User: The target is an anti-sigma factor antagonist from an Acidobacteriota bacterium.

Target sequence: MEVIKEKRTDLTFLYLKGRLDAENAKSLEENLLKLIDEGARQMIVDCSKIDFINNAGLRVLLSVAKRLTKLDGRLALHSPSPIAKQIFDSSGFGMVARIYDTREEAAANVAHSGLLSSADNLQKILKNDN

Starting nanobody, numbered sequentially: QVQLVESGGGLVQAGGSLRLSCAASRSVSSLFLMGWYRQAPGKQRELVADITGAGGTEYADSVKGRFTIARDNAKNTAYLQMNSLKPEDTAVYYCNAMVFEGGLEDLWGQGTQVTVSS

Predicted structure:
């Protein structure tokens, strides 16, 4: 399992490659939790090169999603490989993390969630501007 | 509150069998994973077996071929059939479930002792 990180503004982009199984689940979890400890909150994961996910891998992704939700962050996934898509669909993983077809859709929707929070502030600004 | 209720532990001679049960106290919206971990004195808690909502199973290498995990969806219950027990299987067994019920929850039972005498 290979993890590549990219941080742009307040978004953390991750790229997972290979197998997510019992052999690498602990290392992956430690890496992702470390990013969260360092301040990552909006984590967007490219799933296009995932070859395999088993129960150990699913548990890591569930645990990360739970941790982010408690910190008012979110886990979003995009571009699932056919194997990853089948596992996410059959497990119902979409209930805990939104799964997008493309990186652009994921990034736009995470930014839109931030804009919705800013919409409340914008309403206050509009009232004050008269 | 969803709680996990465990049963079925005890003392058994080597080569014997036990069946553990773990029941959710009520229905949940989604069950992602349910299974057992065990912890022997002085050791870290380790996965024994788990099962997804879709029925996919995984086992620790040390129990493959001897233990079988299954679900009864109608009863919100998982079962761990433990055959050919060895003294090395002696531990406290904890049921765990990852569920969605108004949010993602990681639930743990109180643990049940399994003791395998030689």

Reply: All structures and binding effects here are computed predictions, not measurements.

User: Verdict on the binder mutations Thr57Asp, Glu58Thr and Phe100Ser?

Reply: Predicted to be highly detrimental. At the start, binder Glu58 rests against target Asn54 and Asn55, Thr57 grazes Asn55, and Phe100 covers target Met95 and Val96. The variant has no reliable pose; losing that hydrophobic cover may contribute.

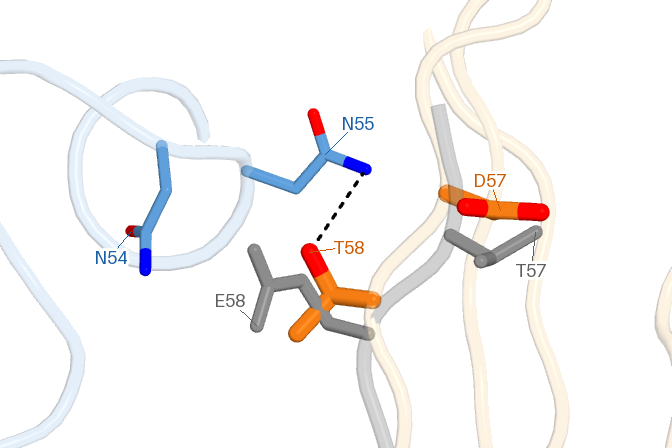
Glu58Thr and Thr57Asp beside target Asn54 and Asn55, with old side chains gray, new ones orange and target residues blue. Throughout, dashed lines are the polar contacts of just the one model drawn; the description keeps to bonds found in a majority of the models.

User: What would you expect Asp50Ser, Thr57Phe and Asn96Lys to do to binding?

Reply: Probably weaken it greatly, with no dependable pose predicted. Binder Asp50 normally hydrogen-bonds to target Asn55 and forms a salt bridge with target Arg59, which also hydrogen-bonds to binder Asn96. Removing an acid and adding lysine near that arginine plausibly turns attraction into repulsion.

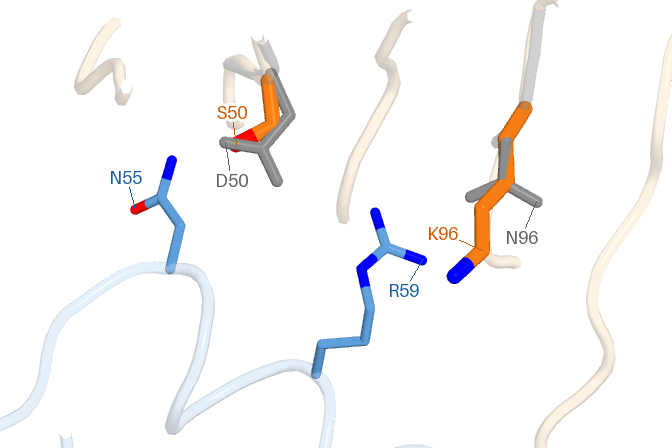
Asp50Ser and Asn96Lys, overlaid on the earlier pose, near target Asn55 and Arg59.

User: Does the variant with Phe32Leu and Leu104Tyr hold the target more tightly?

Reply: Seemingly not; its predicted grip loosens sharply. Binder Phe32 and Leu104 share target Leu62 and Val96 in the baseline. Shrinking one and enlarging the other may spoil this hydrophobic fit, though the variant's placement is uncertain.

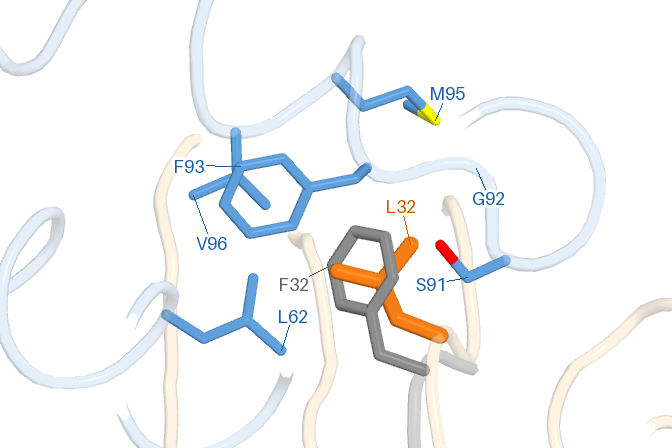
Phe32Leu among target Leu62, Gly92 and Val96.

User: Verdict on Met98Trp with Phe100Leu?

Reply: Beneficial in the predictions, making this the baseline. Trp98 keeps methionine's contacts with target Arg59 and Leu62 and extends to Ser63 and Lys66. Leu100 retains target Met95 but loses Val96. Binder Glu105 gains a salt bridge to target Lys66, while binder Phe32 and Asn96 release target Leu62 and Arg59, respectively. The broad tryptophan ring may help offset the losses.

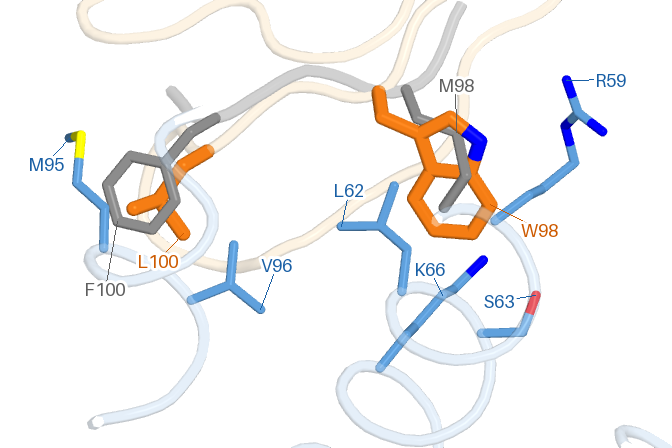
Met98Trp and Phe100Leu with target Arg59, Leu62, Lys66 and Met95.

User: How would you expect Leu33Thr and Leu104Glu to affect binding?

Reply: I would expect much weaker binding. Binder Leu33 lies against target Asn55, Arg59 and Leu62, and Leu104 against target Leu62, Ala65, Lys66 and Val96. No trustworthy pose emerges, perhaps because polar replacements are costly to bury there.

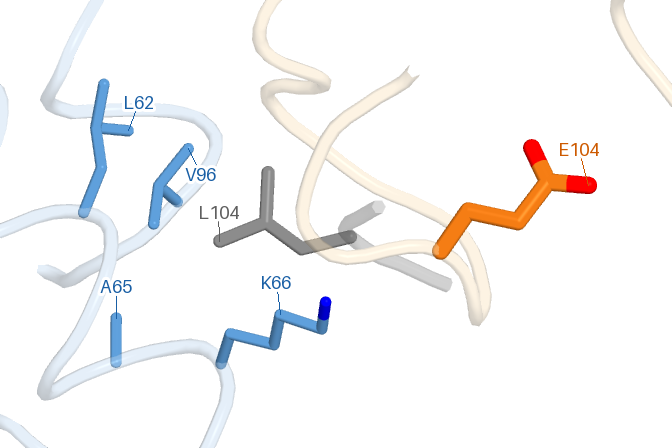
Leu104Glu, overlaid on the earlier pose, near target Leu62, Ala65, Lys66 and Val96.

User: Do Thr52Ser and Gly56Asp tighten the hold?

Reply: Seemingly yes; predicted binding improves, and both join the baseline. Ser52 still brushes target Asn55 but no longer Leu58. Asp56 keeps glycine's backbone hydrogen bond to Asn55, while binder Glu58 loses one to that residue's backbone. These contacts do not explain the gain.

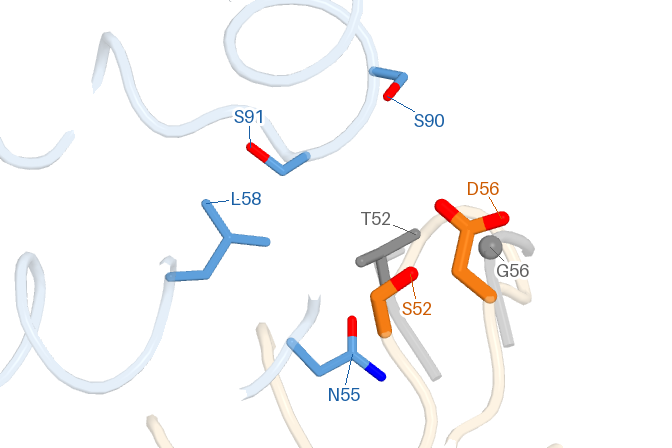
Thr52Ser and Gly56Asp near target Asn55 and Leu58.

User: Verdict on Ile51Val with Asp56Ser?

Reply: Neutral as modelled, so the baseline stays. Either residue at binder position 51 only skims target Asn55, and Ser56 preserves the backbone hydrogen bond, which plausibly needs no particular side chain.

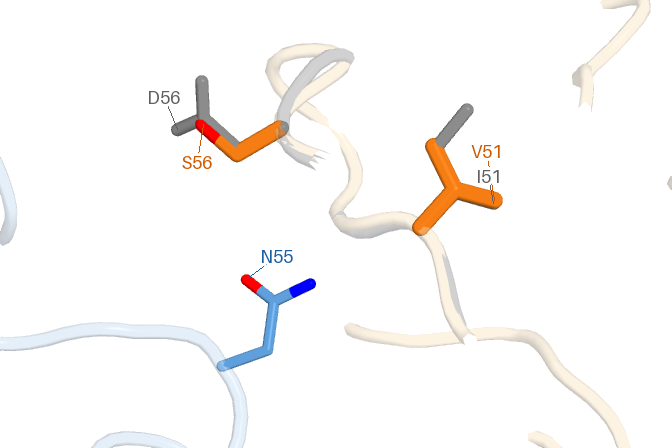
Asp56Ser and Ile51Val beside target Asn55.

User: What should Ser30Phe, Glu101Asp and Asp106Glu do to binding, if anything?

Reply: Probably strengthen it, according to the predictions, and all three carry forward. Ser30 meets only target Met95, whereas Phe30 also covers Ser91 and Gly92. Binder Phe32 regains target Leu62. Position 101 makes no lasting contact either way, and Glu106 gives up aspartate's salt bridge to target Lys66. Wider aromatic packing is a likely explanation, but it is not isolated.

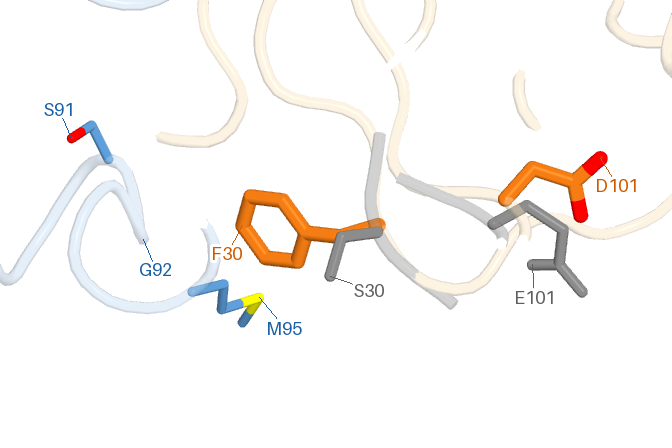
Ser30Phe and Glu101Asp with target Ser91, Gly92 and Met95.

User: Does the variant with Trp98Leu and Glu105Leu hold on more tightly?

Reply: Seemingly not; its modelled grip loosens. Leu98 reaches target Arg59 and Leu62 but misses Ser63 and Lys66, and Leu105 cannot form the salt bridge to Lys66. Both mutations withdraw from that lysine, which may explain the decline.

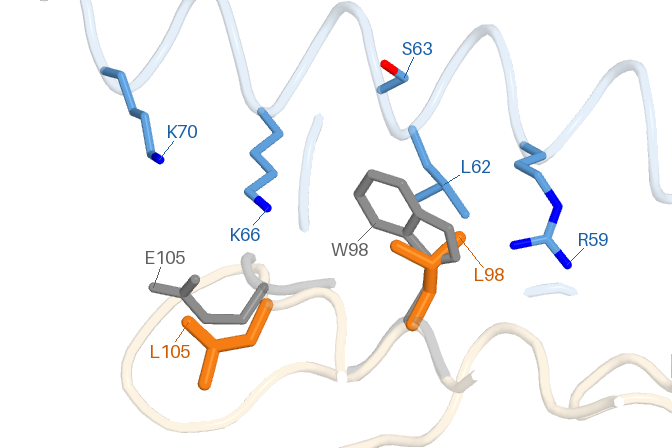
Trp98Leu and Glu105Leu along target Arg59, Leu62, Ser63 and Lys66.

User: Verdict on Trp98Ser with Leu104Gln?

Reply: Severely detrimental in the predictions, with no credible pose. Binder Trp98 and Leu104 both press against target Leu62 and Lys66. Small serine and polar glutamine probably cannot replace their nonpolar surface.

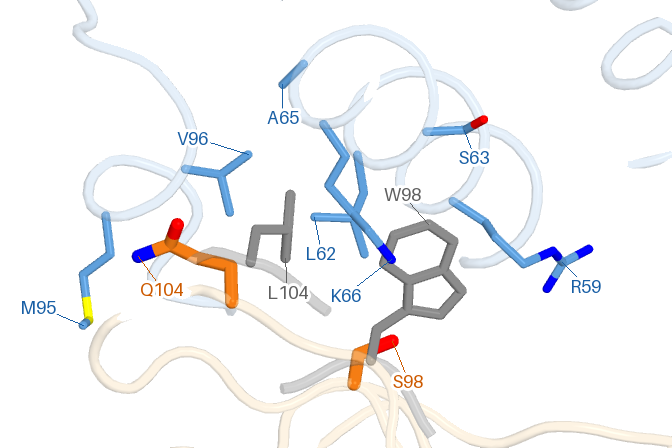
Leu104Gln and Trp98Ser near target Arg59, Leu62, Lys66 and Val96.

User: What would you expect Ile51Gln and Ala54Asn to do to binding?

Reply: Probably nothing; predicted strength is similar, and the baseline stands. Gln51 stays at the fringe of target Asn55. Asn54 on the binder swaps alanine's packing against target Ser90 for a hydrogen bond, and binder Glu58 adds hydrogen bonds to target Asn54 and Asn55. These may merely replace bonds to water.

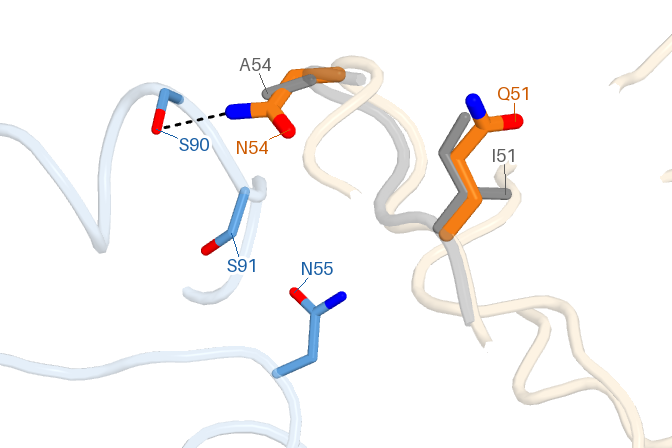
Ala54Asn and Ile51Gln near target Asn55, Ser90 and Ser91.

User: Do Ile51Ser and Ser52Leu give a tighter hold?

Reply: Seemingly not; the computed grip loosens. Ser51 remains marginal, while Leu52 newly reaches target Leu58 and Ser91. However, binder Leu33 loses target Leu62, and binder Ala54 loses target Ser90, suggesting that the added bulk displaces its neighbors.

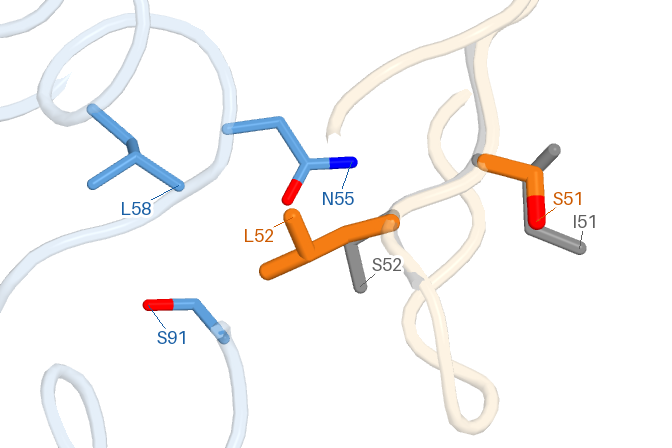
Ser52Leu and Ile51Ser with target Asn55, Leu58 and Ser91.

User: Verdict on Asp56Thr, Trp98Lys and Leu104Glu?

Reply: Predicted to be very detrimental. The variant cannot be placed reliably, so the fate of binder position 56's backbone bond is unknown. Charges replace both Trp98 and Leu104 around target Leu62, probably a poor match for that hydrophobic surface.

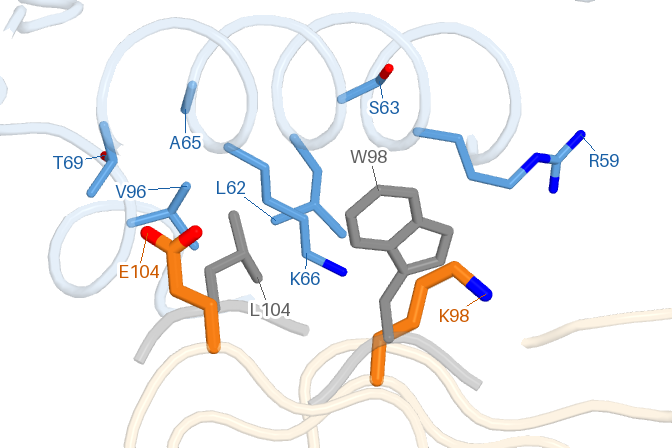
Trp98Lys and Leu104Glu near target Arg59, Leu62, Lys66 and Val96.

User: How should Phe32Leu, Asp56Asn and Leu104Met affect binding?

Reply: They are expected to weaken it greatly. Leu32 keeps target Val96 but loses Leu62, Asn56 retains the backbone bond to target Asn55, and Met104 touches the same residues as leucine. Poorer shape matching is possible, but the contacts hardly explain so large a drop.

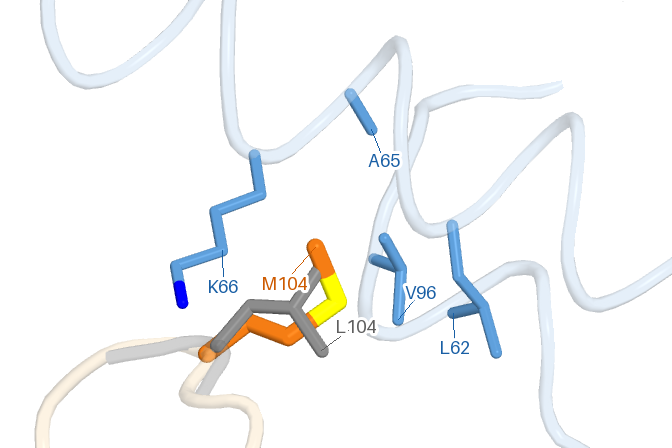
Leu104Met against target Leu62, Ala65, Lys66 and Val96.

User: Does the variant with Asp56Tyr and Leu100Pro hold on more tightly?

Reply: Seemingly not; its predicted grip is far looser. Tyr56 keeps the backbone bond to target Asn55, and Pro100 still meets target Met95. Despite some gains elsewhere, binder Phe30 loses target Gly92 and binder Glu105 loses its salt bridge to target Lys66. Proline might distort the CDR3 loop, though tyrosine could also contribute.

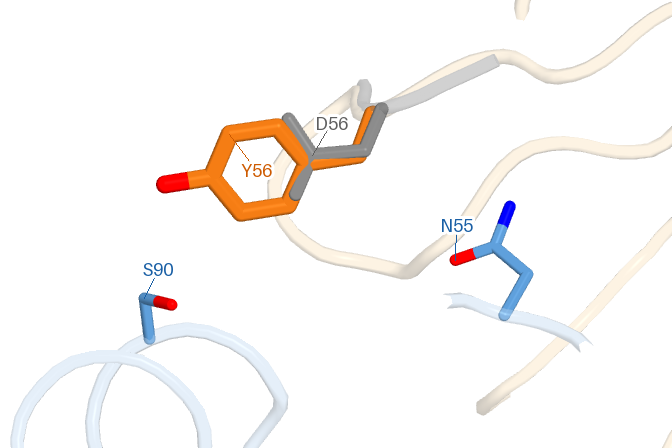
Asp56Tyr near target Asn55 and Ser90.

User: Which design comes out best, and what does this target want?

Reply: The baseline from round eight, predicted to bind far better than the start. It carries Ser30Phe, Thr52Ser, Gly56Asp, Met98Trp, Phe100Leu, Glu101Asp and Asp106Glu.

Its sequence: QVQLVESGGGLVQAGGSLRLSCAASRSVSFLFLMGWYRQAPGKQRELVADISGAGDTEYADSVKGRFTIARDNAKNTAYLQMNSLKPEDTAVYYCNAWVLDGGLEELWGQGTQVTVSS

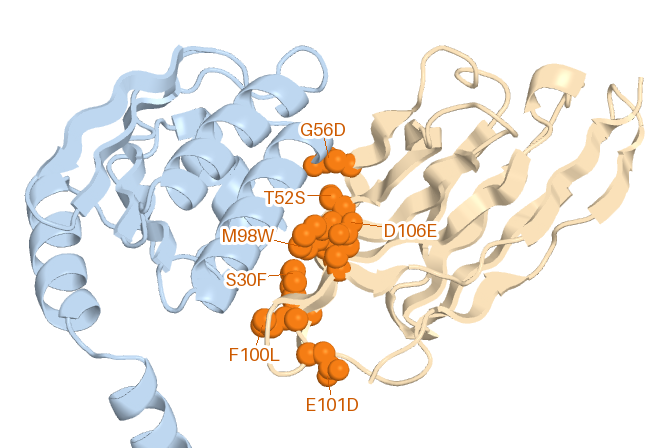
The final complex, with the target pale blue, the binder pale orange and mutated side chains as orange spheres.

The predictions favor broad hydrophobic cover: binder Leu33, Trp98 and Leu104 around target Leu62, binder Phe32 spanning target Leu62 and Val96, and binder Phe30 and Leu100 on target Met95. They also favor polar partners alongside: binder Asp50 and Tyr37 for target Arg59, binder Glu105 for target Lys66, and a backbone bond from binder position 56, where aspartate or serine fits, to target Asn55.

They disfavor polar or charged replacements in the hydrophobic patch, smaller residues at binder positions 32 and 98, replacing Leu104 or Asp50, bulk at 52 and proline at 100. Because every round combines mutations, each of these preferences remains an inference.